Target, a disulfide oxidoreductase or one domain of it: MVKKIVKKGDLIGEVIKNFPESAIVMLSHGLNCVGCHANELETIEEGAAVHGLINEEIKQMINEINQIINKN

Starting antibody Fv, numbered sequentially along each chain: VH: QVQLVQSGAEVKKPGASVKVSCKAFGYIFTGGRVHWVRQAPGQGLEWVGWIRVDNGKTRYAQKFQGRVTMTRDTSISTAYMELSRLRSDDTAVYYCAREGKGGKTYGFAYWGQGTMVTVSS VL: DIQMTQSPSSVSASVGDRVTIACQASQSIEIYLNWYQQRPGKAPQLLIYKASNLDSGVPSRFSGSGSGTDFTLTINSLQPEDFATYYCQQADSRPRTFGGGTKLEIK

The site centred on target residues Glu45 to Lys59, two helical stretches joined by a loop containing Gly52, Leu53 and Ile54. The heavy chain met the region from Ala49 to that loop, while the light chain reached Ile54 and the surrounding polar residues. All structures and binding effects described here were computed, not measured, and may be mistaken.

In trial 1, heavy Y106H + light D92P gave what was expected to be a weaker binder than the start. Heavy Tyr106 in CDR-H3 had rested against target Ala49 and Ile54, and light Asp92 in CDR-L3 had hydrogen-bonded to target Asn55 and the Glu56 backbone. The variant could not be placed reliably. Histidine is less hydrophobic and proline lacks a backbone NH, so either swap could have been responsible.

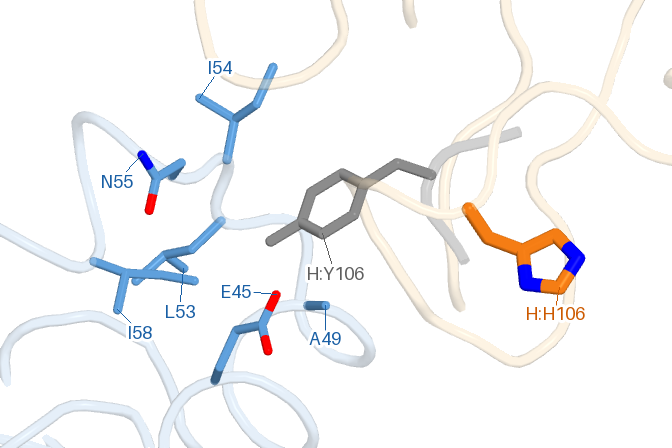
Heavy Y106H overlaid on the earlier pose, with the old side chain gray, the new one orange and target residues, including Ala49 and Ile54, blue. Dashes in these pictures mark polar contacts in a single prediction; the text counts only contacts that most of the models share.

Trial 2, light E30Y, was also expected to yield a weaker binder. This CDR-L1 glutamate had formed salt bridges with target Lys8 and Lys59 and a hydrogen bond with Asn55. No dependable pose emerged, but losing a negative charge beside the lysines was a plausible cause.

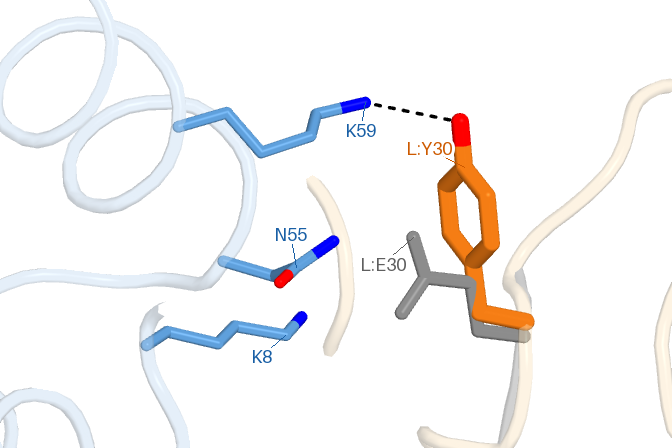
Light E30Y with target Lys8, Asn55 and Lys59.

With light R96K in trial 3, the prediction was again a weaker binder. Light Arg96 in CDR-L3 had lain against target Ile54. Lysine kept the charge, suggesting that arginine's reach or flat guanidinium group mattered, although the variant's placement was uncertain.

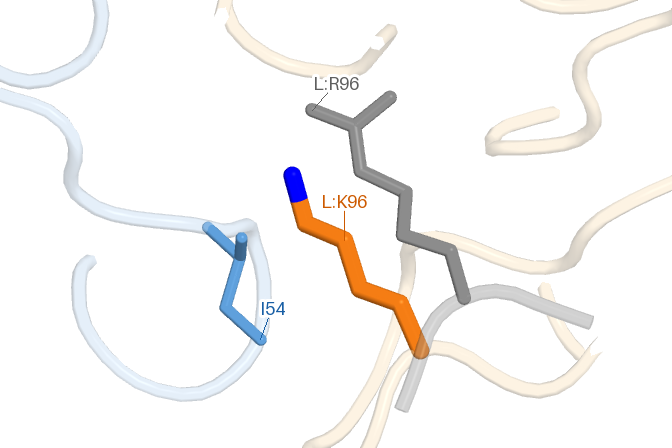
Light R96K beside target Ile54.

Trial 4 introduced heavy G103P and was expected to produce a weaker binder. The CDR-H3 glycine had only grazed target Ala49, and the variant had no trustworthy pose, so contacts offered no explanation. Proline may have restricted the loop's shape.

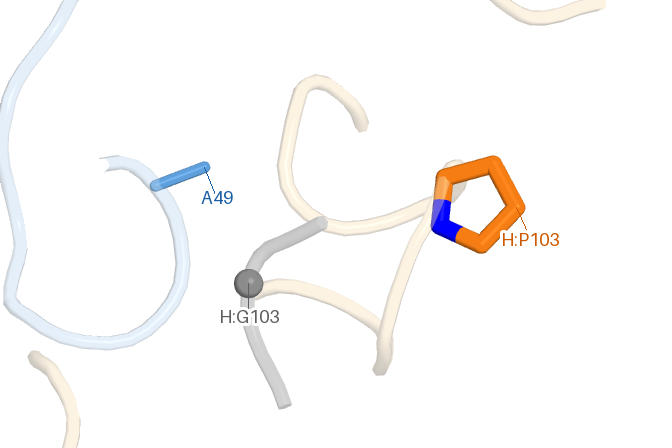
Heavy G103P overlaid on the earlier pose, near target Ala49.

In trial 5, heavy Y106F was expected to make a stronger binder, which became the current lead. Removing the hydroxyl gave up a hydrogen bond to the target Leu53 backbone, but the ring kept target Ala49 and Ile54 and added Glu45 and Ile58. This largely nonpolar patch apparently suited a plain aromatic ring.

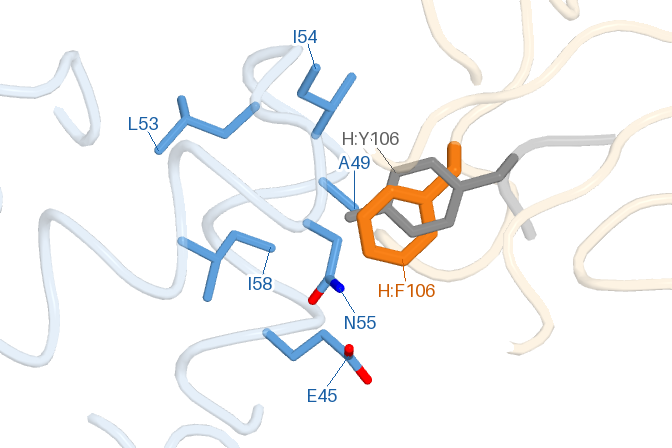
Heavy Y106F among target Glu45, Ala49, Leu53, Ile54 and Ile58.

Trial 6 combined heavy R33L + light R94Y, giving a predicted stronger binder, and both swaps were carried forward. In the preceding lead, heavy Arg33 in CDR-H1 had engaged target Gly52, Leu53 and Glu57, whereas leucine lay against Val50 and Gly52. Light Arg94 in CDR-L3 had contacted target Ile54, Glu56 and Glu57, of which tyrosine kept Ile54. The pose shifted, bringing heavy Trp50 onto target Gly52 and letting heavy Arg52 hydrogen-bond to the target backbone at Gly30 and His51, while heavy Phe106 left target Ile54 and Ile58. Uncharged side chains may have fitted the target loop better, but neither swap was tested alone.

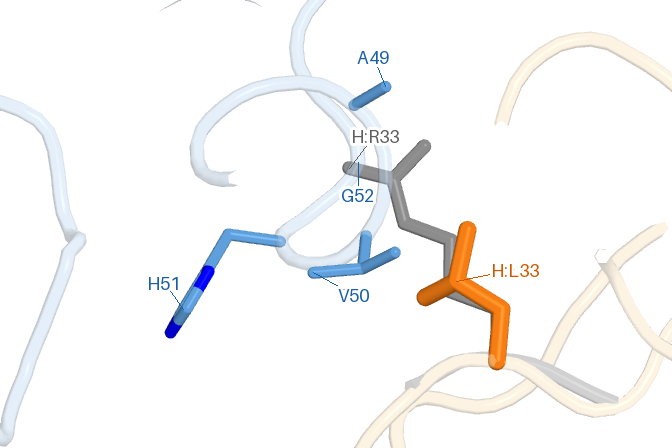
Heavy R33L near target Val50 and Gly52, with the old binder overlaid on the new pose.

Heavy R52S + light E30D, in trial 7, was expected to be a far weaker binder than the current lead. Serine in CDR-H2 lost the arginine's hydrogen bonds to target Gly30 and His51. Light Asp30 kept the salt bridge to target Lys8 but lost Lys59 and Asn55. Both replacements were probably too short.

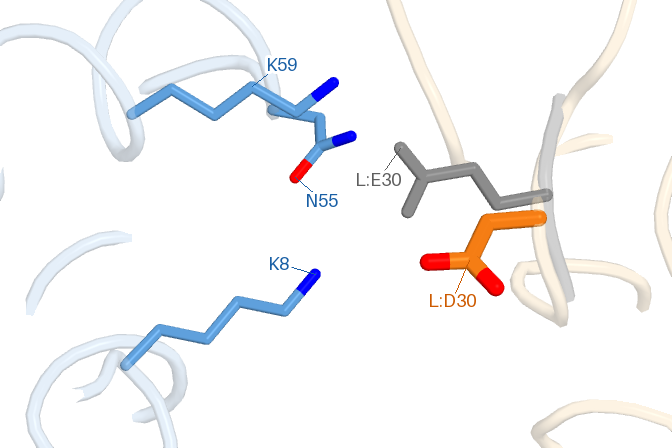
Light E30D with target Lys8, Asn55 and Lys59.

Trial 8, heavy G31D + heavy L33Q, left expected binding about the same and was not adopted. In CDR-H1, the new aspartate merely brushed target Val50. Glutamine gave up leucine's contact with target Val50 but hydrogen-bonded to the Gly52 backbone, possibly an even trade.

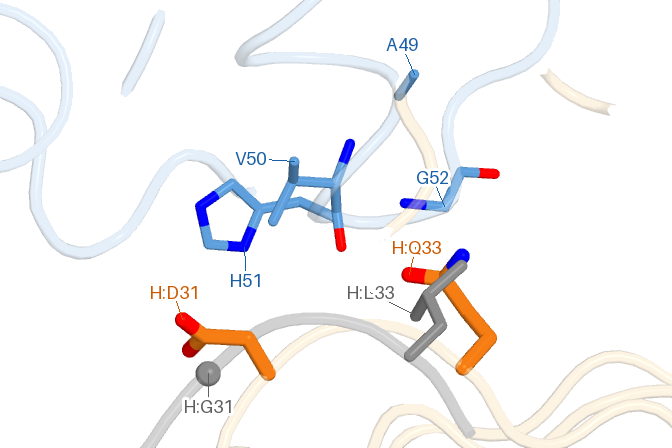
Heavy G31D + heavy L33Q beside target Ala49 to Gly52.

For heavy F106I in trial 9, a weaker binder was expected. Phenylalanine had pressed against target Glu45 and Ala49, whereas isoleucine scarcely reached Ala49. Hydrophobicity alone seemed insufficient without the ring's size and shape.

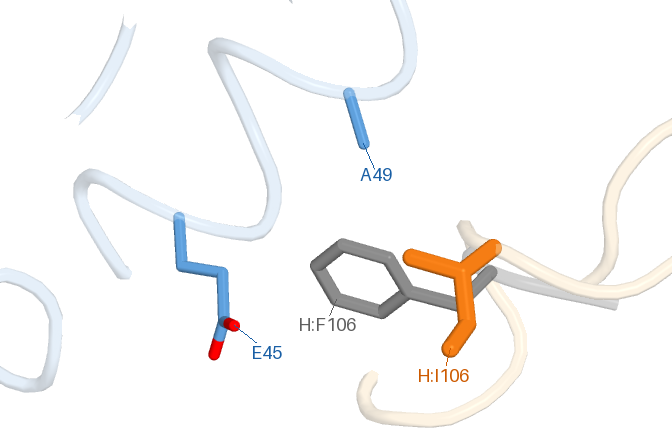
Heavy F106I with target Glu45 and Ala49.

Trial 10 made the swap heavy G32S, and the variant was expected to be a much weaker binder. Both residues at this CDR-H1 position only skimmed target Val50. Elsewhere, heavy Arg52, Gly103 and Thr105 lost interactions with target His51, Glu46 and Val50, respectively. The added side chain may therefore have disturbed neighbouring loops.

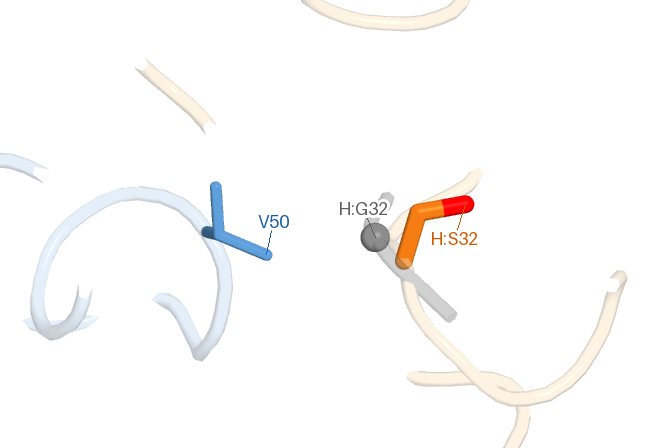
Heavy G32S near target Val50.

In trial 11, light Y32F + light Y94R produced a predicted weaker binder. Light Phe32 in CDR-L1 stayed against target Asn55 but lacked the hydroxyl that had hydrogen-bonded to Lys8 and Glu45. Light Arg94 exchanged contact with target Ile54 for a salt bridge to Glu57, while heavy Arg59 lost its own bridge to that residue, so the new charge may have added little.

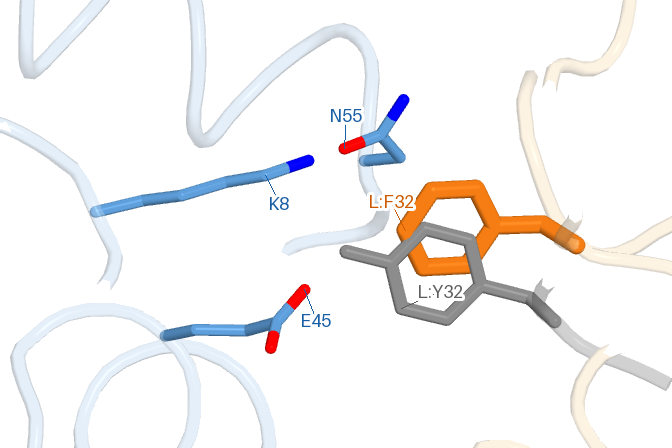
Light Y32F with target Lys8, Glu45 and Asn55.

Trial 12 paired heavy D54T + light D92S, and a far weaker binder was expected. Heavy Asp54 in CDR-H2 had been marginally in contact with target Asn32, while light Asp92 had hydrogen-bonded to target Asn55 through backbone and side chain. Serine may have been too short to do the same, but without a reliable pose the cause stayed unresolved.

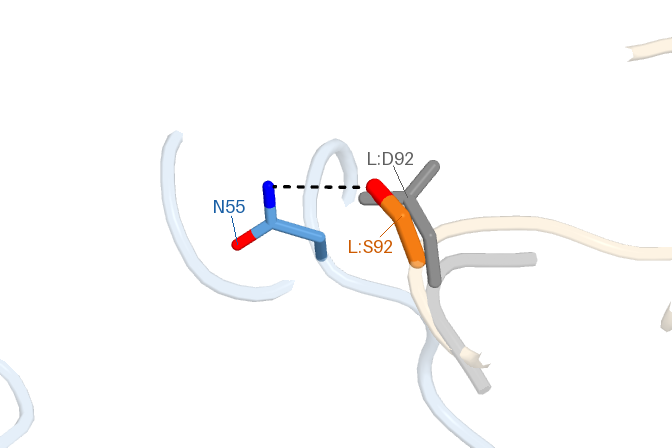
Light D92S beside target Asn55.

Heavy N55D + light S93R, in trial 13, was expected to bind about as well as the current lead, which was retained. Heavy position 55 in CDR-H2 stayed at the fringe of target Asn32, and light position 93 in CDR-L3 moved from target Ile54 to Glu56. Gains and losses elsewhere appeared to cancel.

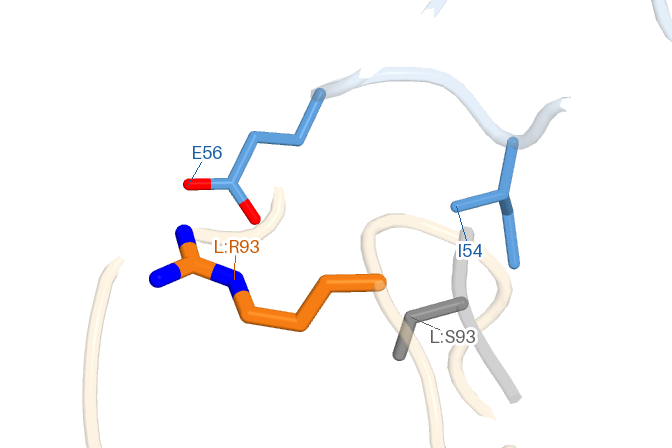
Light S93R with target Ile54 and Glu56.

Trial 14, light A91V + light D92N, was expected to give a stronger binder and supplied the new current lead. In CDR-L3, valine lightly touched target Ile54 and Asn55, where alanine had made no lasting contact. Asparagine kept a hydrogen bond to target Asn55, while its backbone partner changed from Asn55 to Glu56. Heavy Phe106 also regained target Ile54 and Ile58. Fuller packing or less negative charge near target Glu56 could have helped, but the swaps were not separated.

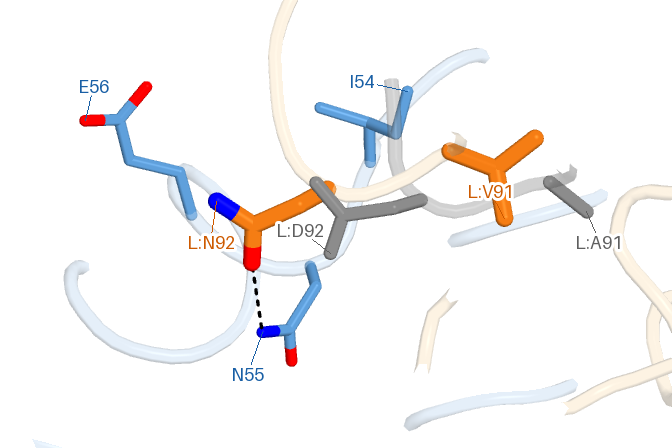
Light A91V + light D92N beside target Ile54, Asn55 and Glu56.

With heavy R52D + heavy F106Y, trial 15 was predicted to yield a weaker binder. Aspartate could not donate the arginine's hydrogen bond to the target Gly30 backbone and hardly reached His51. Tyrosine kept target Ala49 and Ile54 but lost Glu45 and Ile58, mirroring trial 5.

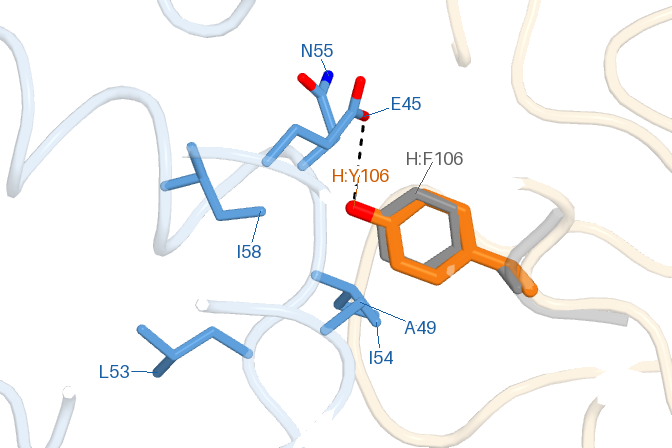
Heavy F106Y among target Glu45, Ala49, Ile54 and Ile58.

In trial 16, heavy D54L + light Y94R was expected to be a much weaker binder. Heavy position 54 remained peripheral. Light Arg94 kept the hydrogen bond to the target Gly52 backbone but replaced tyrosine's packing against Ile54 and Glu57 with a salt bridge to Glu57. Heavy Arg52 also lost its bond to target Gly30. These losses may have contributed, though they did not clearly explain so large a drop.

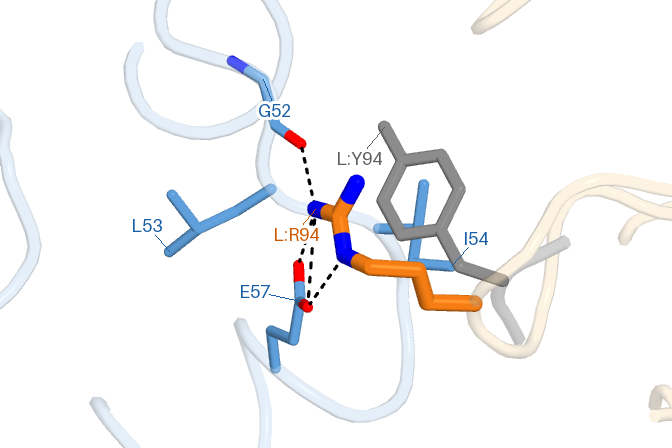
Light Y94R with target Gly52, Leu53, Ile54 and Glu57.

The best design came from trial 14 and carried heavy R33L + heavy Y106F + light A91V + light D92N + light R94Y. Its interface was modelled with confidence, and it was expected to be a far stronger binder than the start.

Final sequence: VH: QVQLVQSGAEVKKPGASVKVSCKAFGYIFTGGLVHWVRQAPGQGLEWVGWIRVDNGKTRYAQKFQGRVTMTRDTSISTAYMELSRLRSDDTAVYYCAREGKGGKTFGFAYWGQGTMVTVSS VL: DIQMTQSPSSVSASVGDRVTIACQASQSIEIYLNWYQQRPGKAPQLLIYKASNLDSGVPSRFSGSGSGTDFTLTINSLQPEDFATYYCQQVNSYPRTFGGGTKLEIK

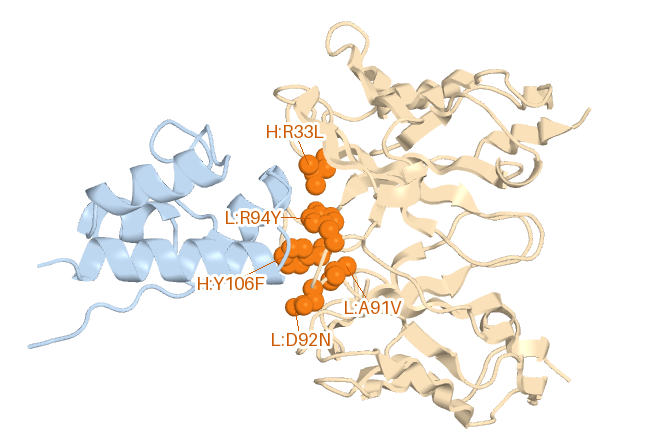
The final complex, with the target pale blue, the binder pale orange and side chains that differ from the start as orange spheres.

Overall, the predictions favored nonpolar contact around target Ala49, Gly52, Ile54 and Ile58, bordered by polar side chains long enough to reach their partners. The clearest preference was for phenylalanine over tyrosine or isoleucine at heavy 106. Single swaps also supported light Glu30 beside the target lysines and light Arg96 against target Ile54. Paired swaps pointed, less directly, to light Tyr94 on target Ile54, light Val91 with Asn92 at target Asn55, heavy Arg52 for the target backbone, light Tyr32 for target Lys8 and Glu45, and an uncharged leucine or glutamine at heavy 33. The predictions argued against shortening the polar side chains, trading the ring at light 94 for a salt bridge, and replacing heavy Gly32 with serine or heavy Gly103 with proline, however little those glycines touched the target.